The target is a CMP/dCMP-type deaminase domain-containing protein.

Target sequence: MRKSWDEYFLEILHAAQKRATCDRGKAAAVIVKENHILATGYVGSPSGIIHCDEIGHEFIESYEKSHDMNEIVLKQHCIRTVHAEQNAICQAARFGIPIDKATIYCTMFPCYTCAKMLINVGIVEVIAEFDYQSSQLSKQIFNKIGVSYRIISPRKMNYS

Starting minibinder sequence: GPLSMTERADLARRNEEVREIAEEMYGEDFFERVRAGDRLLQDSLLALGRVFLDDDEVRRLMAR

Folding the sequences together gives this model.
């Protein structure tokens, strides 16, 4: 029995996750157009520096407005890692692969920074395996611009 | 230096995995079409290969 395209691309996503070098979570991304794989990425430190799973995370702290509660909250951001979506975009750029009007499959719904980058490179569809707790701003800008998105797995209440 | 027996076996396993996945997804004639110059399938083979193989192995795969 032949698998669906979602099933095939999720298998590739899971394989790419095994190469991730971030010990806070394994994440990957697969960029596809007309069912052709164009680029892949997984979370990791930039080339030439020690990865987080070897030396640990380096965090910066910022005070951010909570979009759910209209409160200011303290958040920690790892400065050593490049997100999987960013790495997939960089692979396409490095090897000269056009990704305008493509679809991206990703482990977690993109953060706001990645969402803006995906819009600017011309991604038109975002398919996330799992939702991300802090994804509301990403969804808002996708809705405003007209990028379609869907989440394959049921919403998880206990992801952290 | 040359690959050990264990490294050669692991490389062979990963190459077979790429071949099996590519043929399952795109058809048994996938590699024939890549060699015939289908640019989209060539791009797909490279992107798929980078998931399973090292850069040198991907280059060798494309040269054949």
């Amino acid at each position: 029995m032949r698998k669906s395209w979602d099933e095939y691309f999720l298998e590739i996503l899971h394989a790419a996750q095994k190469r991730a070098t971030c010990d806070r979570g394994k994440a990957a991304a697969v960029i596809v157009k007309e069912n052709h794989i164009l680029a892949t990425g997984y979370v990791g430190s930039p080339s030439g520096i020690i990865h987080c799973d070897e030396i640990g995370h380096e965090f910066i702290e910022s005070y951010e407005k909570s979009h759910d509660m209209n409160e200011i909250v303290l958040k920690q951001h790892c400065i050593r890692t490049v997100h999987a979506e960013q790495n997939a975009i960089c692979q396409a750029a490095r090897f000269g692969i056009p990704i305008d009007k493509a679809t991206i499959y990703c482990t977690m719904f993109p953060c706001y920074t990645c969402a803006k980058m995906l819009i600017n490179v011309g991604i038109v569809e975002v398919i996330a395996e799992f939702d991300y707790q802090s994804s509301q701003l990403s969804k808002q800008i996708f809705n405003k611009i007209g990028v379609s998105y869907r989440i394959i797995s049921p919403r998880k209440m206990n992801y952290s | 230096g040359p690959l050990s027996m264990t490294e050669r076996a692991d490389l062979a396993r990963r190459n077979e995995e790429v071949r099996e996945i590519a043929e399952e997804m795109y058809g048994e004639d996938f590699f024939e079409r890549v060699r015939a110059g289908d640019r989209l399938l060539q791009d797909s083979l490279l992107a798929l290969g980078r998931v399973f193989l090292d850069d040198d192995e991907v280059r060798r795969l494309m040269a054949r």

Every structure and every effect on binding here is computed rather than measured.

## Mutant 1: M25L, R39E, D43Y

We begin with three swaps in the binder, M25L, R39E and D43Y, and the predicted effect is neutral. The leucine keeps methionine's packing against target W5 and Y8 but loses F9, I12 and a backbone hydrogen bond to R2. The tyrosine reaches target L38 and P98 as well as I97, while position 39 makes no lasting contact either way. Gains and losses may cancel. The starting design remains our incumbent, the best so far and the base for the next mutant.

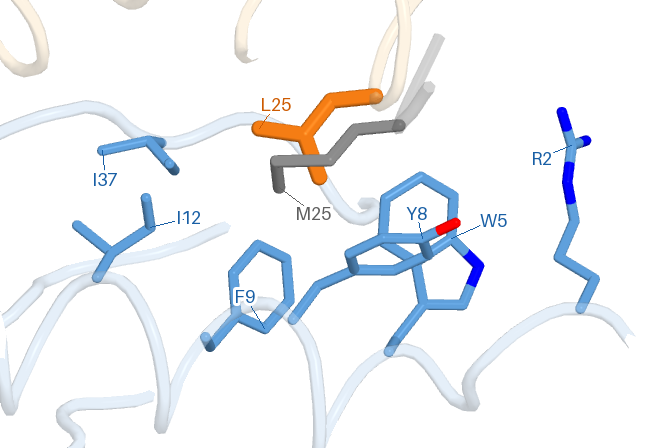
M25L, with the old side chain in gray, the new one in orange, and target residues including W5, Y8, F9 and I12 in blue. Dashes in these pictures mark polar contacts in a single prediction; the description keeps to bonds found in a majority of the models.

## Mutant 2: A47I

A47I is predicted to impair binding severely. This alanine, on the binder's fourth helix, rests against target I37. With isoleucine there, the binder cannot be placed reliably, which suggests there is room for little more than a methyl group. We keep the alanine.

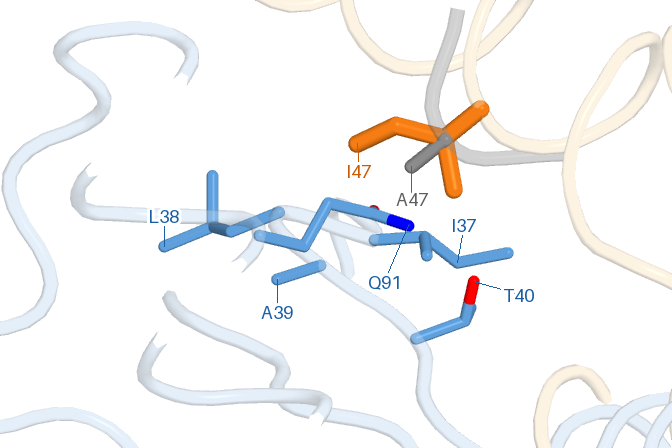
A47I laid onto the incumbent's pose, near target I37, A39 and T40.

## Mutant 3: M25F, Y26H, D43K

Combine M25F, Y26H and D43K, and we expect a far weaker binder. In the incumbent, M25 lies against target W5, Y8, F9 and I12, Y26 hydrogen-bonds to the target backbone at N35 and I37, and D43 touches target I97. A rigid phenyl ring may fit poorly, and histidine lacks tyrosine's reach, but without a trustworthy complex we cannot assign blame. None is kept.

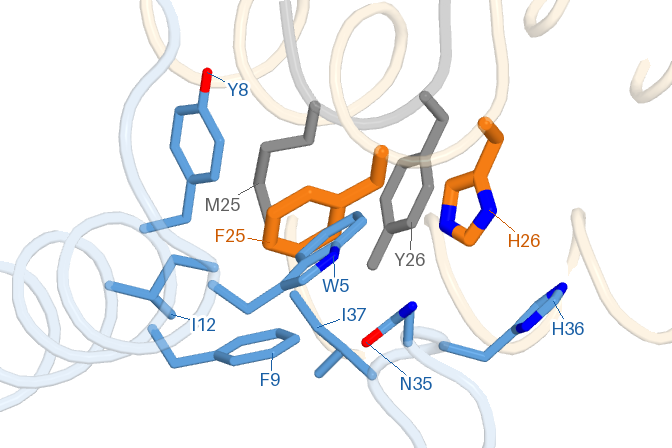
M25F and Y26H beside target W5, Y8, F9, N35 and I37.

## Mutant 4: A47V

Now take A47V. The predicted effect is strongly negative, and no dependable binding arrangement emerges. Valine is smaller than isoleucine, yet it also branches right beside the backbone, so it probably crowds the spot where alanine meets target I37. The incumbent stands.

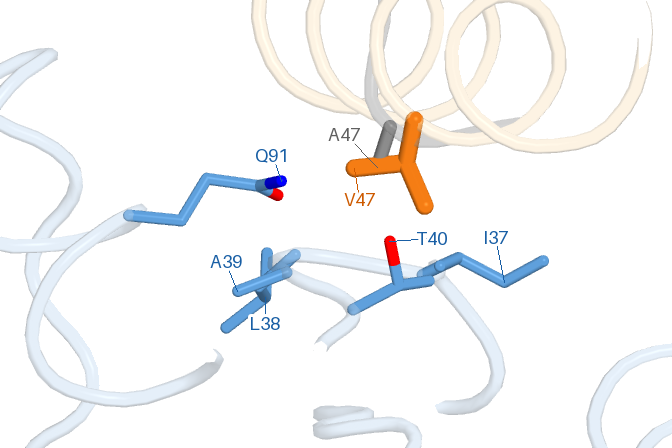
A47V with target I37, L38, A39, T40 and Q91.

## Mutant 5: S44L

With S44L, we again expect a much weaker binder. The binder's serine hydrogen-bonds to the backbone of target I37. Leucine's side chain cannot make that bond and needs more space, and either problem could explain why the mutant finds no convincing position. Serine stays.

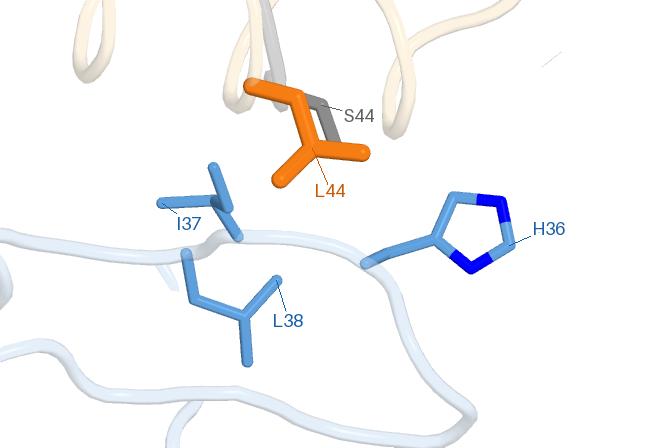
S44L overlaid on the incumbent's pose, next to target H36, I37 and L38.

## Mutant 6: R50E

R50E has a large negative predicted effect. The arginine lies against target Q91 and F95, and its backbone hydrogen-bonds to target R19. Glutamate is shorter and oppositely charged, and it may sit poorly on this partly aromatic surface. The modelled complex is too uncertain to confirm that, and we leave the swap behind.

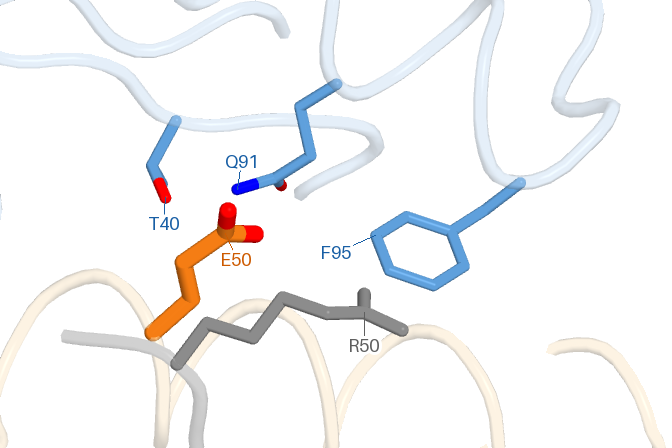
R50E laid onto the incumbent's pose, with target T40, Q91 and F95.

## Mutant 7: M25L, L40R

Pairing M25L with L40R is predicted to impair binding greatly, leaving the binder's placement unresolved. Binder L40 normally rests on target H36, and arginine puts a charge into that contact. M25L also appears in our neutral first mutant, so suspicion falls on L40R, although the other swaps there could mask a cost. We keep neither.

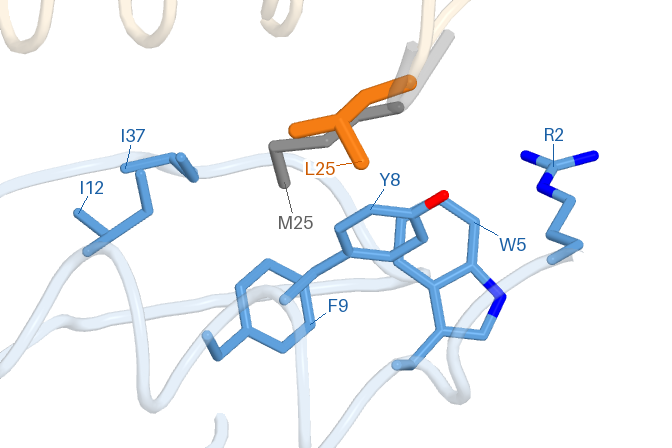
M25L superimposed on the incumbent's pose, among target W5, Y8, F9 and I12.

## Mutant 8: D43Y

Here is D43Y alone, and it is predicted to improve binding greatly. Aspartate touches only target I97, whereas tyrosine spreads across L38, I97 and P98. An aromatic ring plausibly suits this hydrophobic patch much better than a carboxylate does. Elsewhere, binder Y26 picks up target H36, and binder L46 picks up target F95.

This mutant becomes the incumbent. It also tells us that M25L, R39E or both offset the tyrosine's benefit in the first mutant.

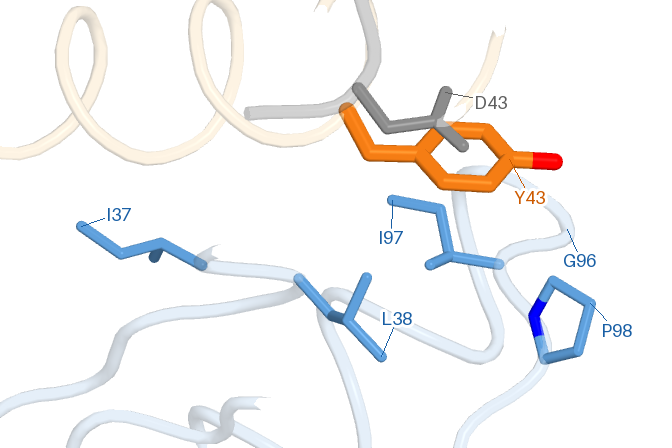
D43Y alongside target L38, I97 and P98.

## Mutant 9: Y26H, A47L

On that new background, Y26H with A47L is expected to be a far weaker binder, and we drop both. Binder Y26 touches target W5 and H36 and bonds to the target backbone, while A47 nestles against target I37 and A39, its own backbone bonded to target T40. The mutant has no credible docked structure, but lost reach at 26 and crowding at 47 would match the earlier results.

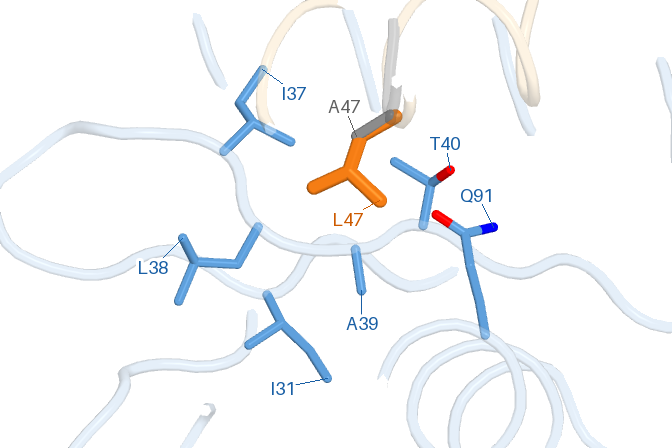
A47L laid onto the incumbent's pose, near target I31, I37, A39 and T40.

## Mutant 10: E24N, V51W, L53V

For E24N, V51W and L53V together, the predicted effect is strongly negative. Binder E24 hydrogen-bonds to target R2 and Y8, V51 fits against target A15, A16 and T40, and the backbones of V51 and L53 bond to target R19. Tryptophan may overfill the valine's site, though three swaps and an uncertain complex leave the cause open. The incumbent is unchanged.

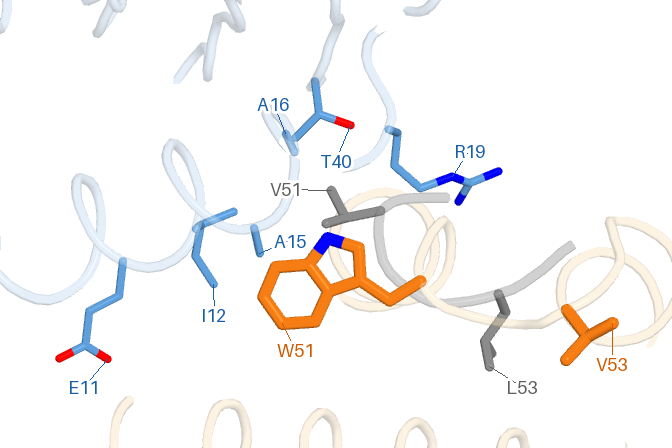
V51W and L53V overlaid on the incumbent's pose, with target A15, A16, R19 and T40.

## Mutant 11: R50H, D54P

Next come R50H and D54P, which together are predicted to improve binding. The binder's arginine leans on target Q91 and F95, but it also sits near the like charge of target R94. Histidine keeps the backbone bond to target R19, hydrogen-bonds to T40 and Q91, and engages Y42 through both packing and a backbone bond. Position 54 only grazes target R19 before and after, while binder D55 gains a salt bridge to it.

A compact, largely neutral ring that can donate and accept hydrogen bonds seems to suit this site, but we cannot separate its contribution from the proline's. Both enter the incumbent.

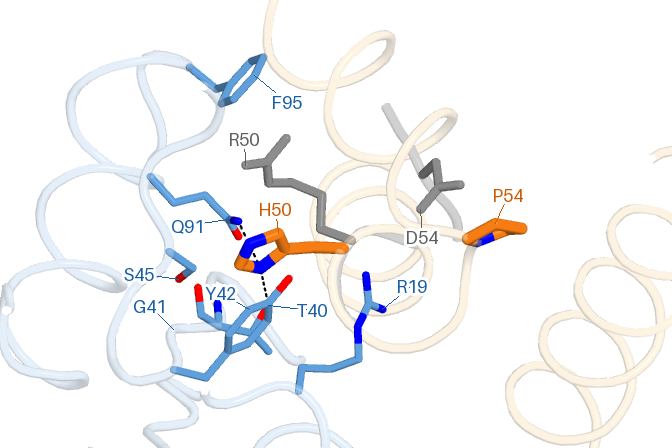
R50H and D54P with target R19, T40, Y42, Q91 and F95.

## Mutant 12: S44N, L46Y

S44N plus L46Y gives what we expect to be a much weaker binder. Asparagine still touches target I37 and bonds to its backbone, but the direct backbone-to-backbone bond disappears. Tyrosine loses leucine's contact with target F95, and binder H50 loses its hydrogen bonds to target T40. Perhaps the larger side chains nudge the helix out of position. Neither carries forward.

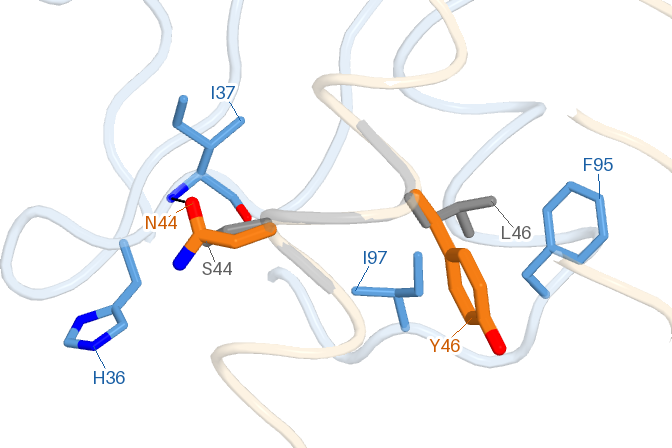
S44N and L46Y near target H36, I37, F95 and I97.

## Mutant 13: Y26Q, R59H, R64D

The set Y26Q, R59H and R64D is predicted to impair binding sharply, so the incumbent holds. Glutamine retains target N35 and H36 but gives up tyrosine's packing on W5 and its bond to the I37 backbone. Position 59 has no persistent contact either way, and position 64 loses a glancing one with target R94 and F95. The missing ring is a plausible cause, though it is not isolated.

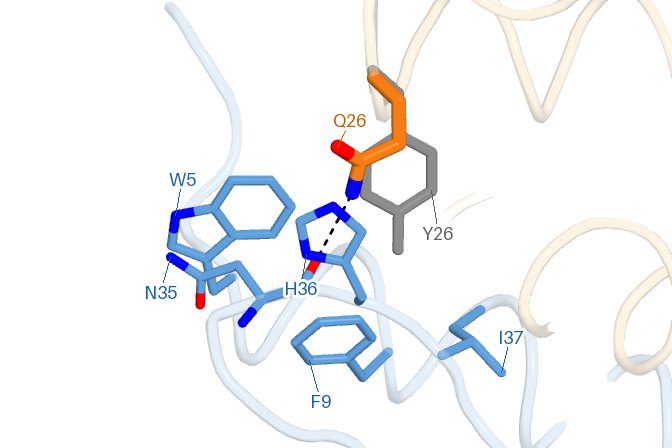
Y26Q beside target W5, F9, N35, H36 and I37.

## Mutant 14: L41S, S44Q, D55Q

With L41S, S44Q and D55Q, the predicted effect is heavily negative. Each swap alters an existing contact: L41 with target H36, S44 with the backbone of target I37, and the salt bridge from D55 to target R19. Less hydrophobic surface, more bulk at 44 and a lost charge could all matter, but the mutant's position is too doubtful to say. We set it aside.

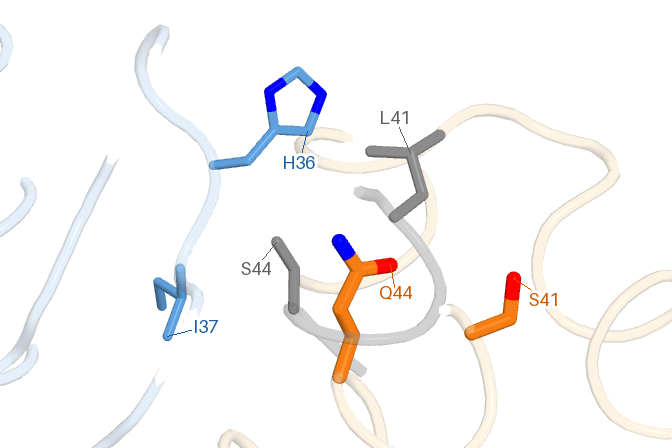
S44Q and L41S next to target H36 and I37.

## Mutant 15: L53E

L53E is predicted to impair binding. Leucine bonds to target R19 through its backbone, whereas glutamate lies against R19 and forms a salt bridge. That sounds attractive, but binder H50 meanwhile loses hydrogen bonds to target R19 and the T40 backbone. The new charge pair may come at the expense of the neighboring network, and we keep leucine.

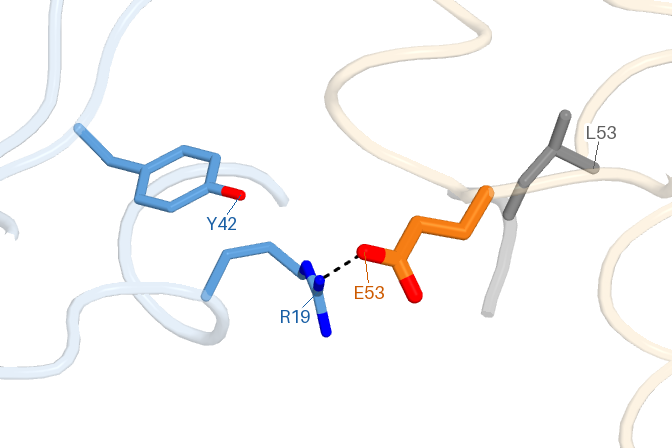
L53E with target R19 and Y42.

## Mutant 16: S4T, R14A, V18S

Now consider S4T, R14A and V18S, whose joint predicted effect is positive. None of the new side chains holds a contact with the target. However, binder R14 sits close to target R19, so alanine may relieve repulsion between positive charges. Binder I21 also gains packing against target I12, A47 packs against target T40, and H50 adds a hydrogen bond to target Y42. No swap is tested alone, and all three join the incumbent.

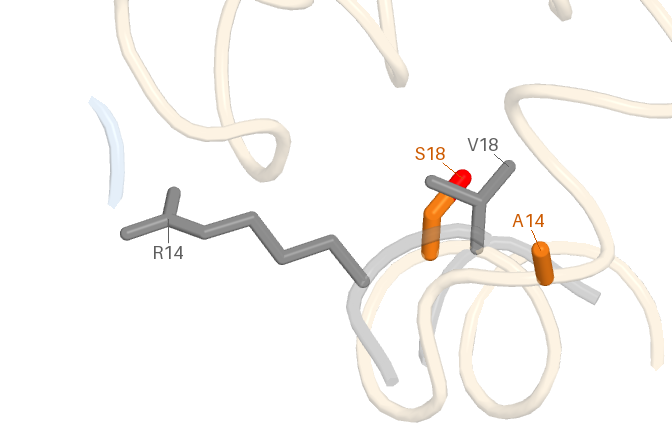
R14A and V18S, with the old binder laid onto the new pose and no target residue close enough to draw.

## Mutant 17: M25A

The M25A mutant is expected to be a far weaker binder. Methionine spans target W5, Y8, F9, I12 and I37, while alanine reaches only W5 and Y8 and loses the backbone bond to R2. Binder R64 also lets go of target R94 and F95. This hydrophobic patch appears to want a long, flexible side chain, so methionine stays.

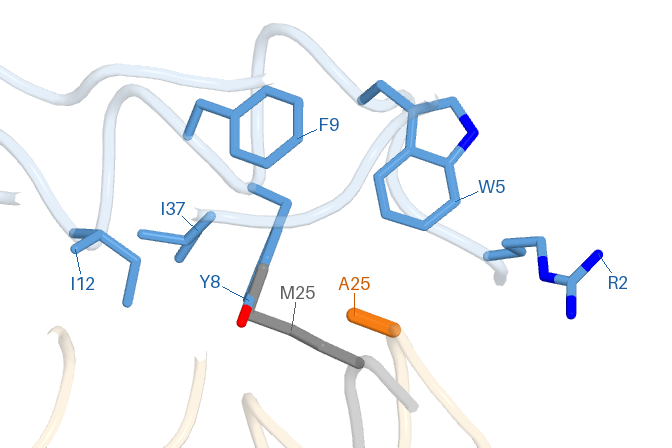
M25A among target R2, W5, Y8, F9, I12 and I37.

## Mutant 18: Y26I, S44Y, D55Y

Together, Y26I, S44Y and D55Y are predicted to impair binding severely, and no reliable complex results. Isoleucine lacks the hydroxyl with which Y26 can reach the target backbone, a large ring replaces the serine beside target I37, and position 55 loses the charge that pairs with target R19. Any of these could be responsible, and none is retained.

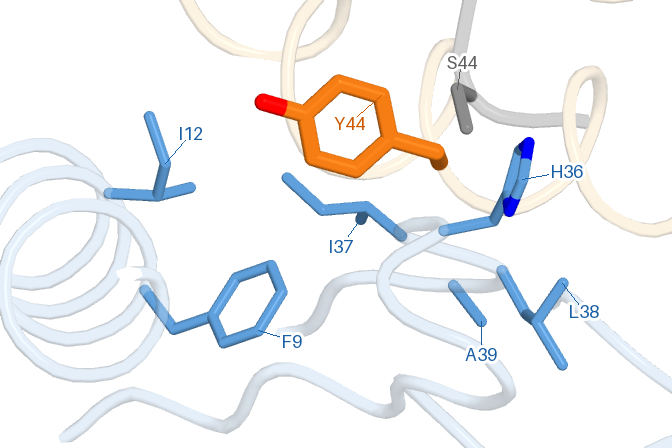
S44Y laid onto the incumbent's pose, near target F9, I12, H36 and I37.

## Mutant 19: V51M

For V51M, the predicted effect is strongly negative. Methionine keeps valine's contacts with target A15, A16, T40 and R19, and even adds I12. But binder A47 loses its packing on target T40, and H50 loses backbone-mediated bonds with target T40 and Y42. As may happen with tryptophan, extra bulk seems to disturb the close fit nearby. Valine remains.

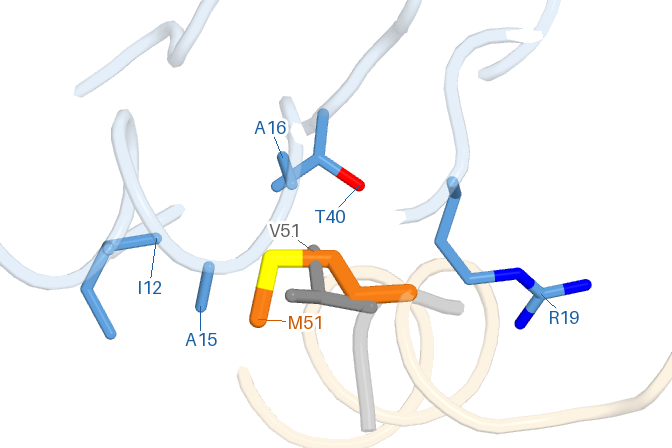
V51M with target I12, A15, A16, R19 and T40.

## What this target wants

The best design overall is mutant 16, which carries S4T, R14A, V18S, D43Y, R50H and D54P. Its interface is modelled with confidence, and it is expected to be a far stronger binder than the start.

Final sequence: GPLTMTERADLARANEESREIAEEMYGEDFFERVRAGDRLLQYSLLALGHVFLPDDEVRRLMAR

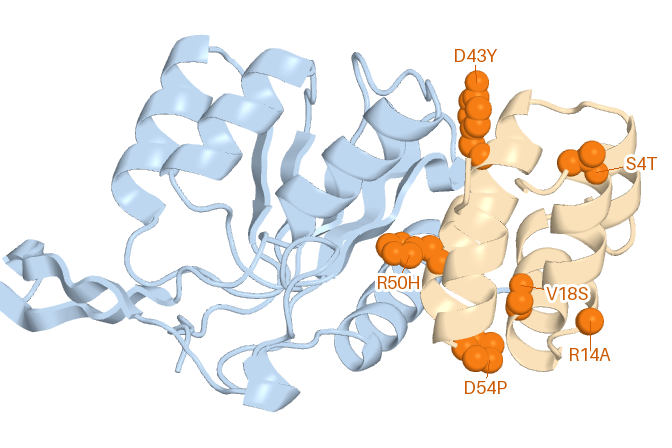
The whole final complex, with the target in pale blue, the binder in pale orange, and side chains that differ from the start as orange spheres.

So what should we take away? The predictions favor a binder whose fourth helix lies close against the target strand running from H36 to Y42. Where the fit is tight, they favor small side chains: serine at 44 to bond with the target backbone, alanine at 47 and valine at 51. Where the target offers the hydrophobic surface of L38, I97 and P98, they favor tyrosine at 43, the only gain traced to a single swap.

On the binder's second helix, they favor a flexible methionine at 25 against the target's aromatic patch, and a tyrosine at 26 that both packs and hydrogen-bonds. With less certainty, because the swaps come in groups, they favor leucines at 40, 41 and 46, histidine at 50 alongside proline at 54, aspartate at 55, and removal of the binder arginines at 14 and 50 that sit near target R19 and R94.

The predictions argue against adding bulk at binder positions 44, 47 and 51, trimming 25 or 26, and placing glutamate at 50 or 53. They also disfavor an added contact, even a salt bridge, when it comes with the loss of hydrogen bonds around the binder's H50.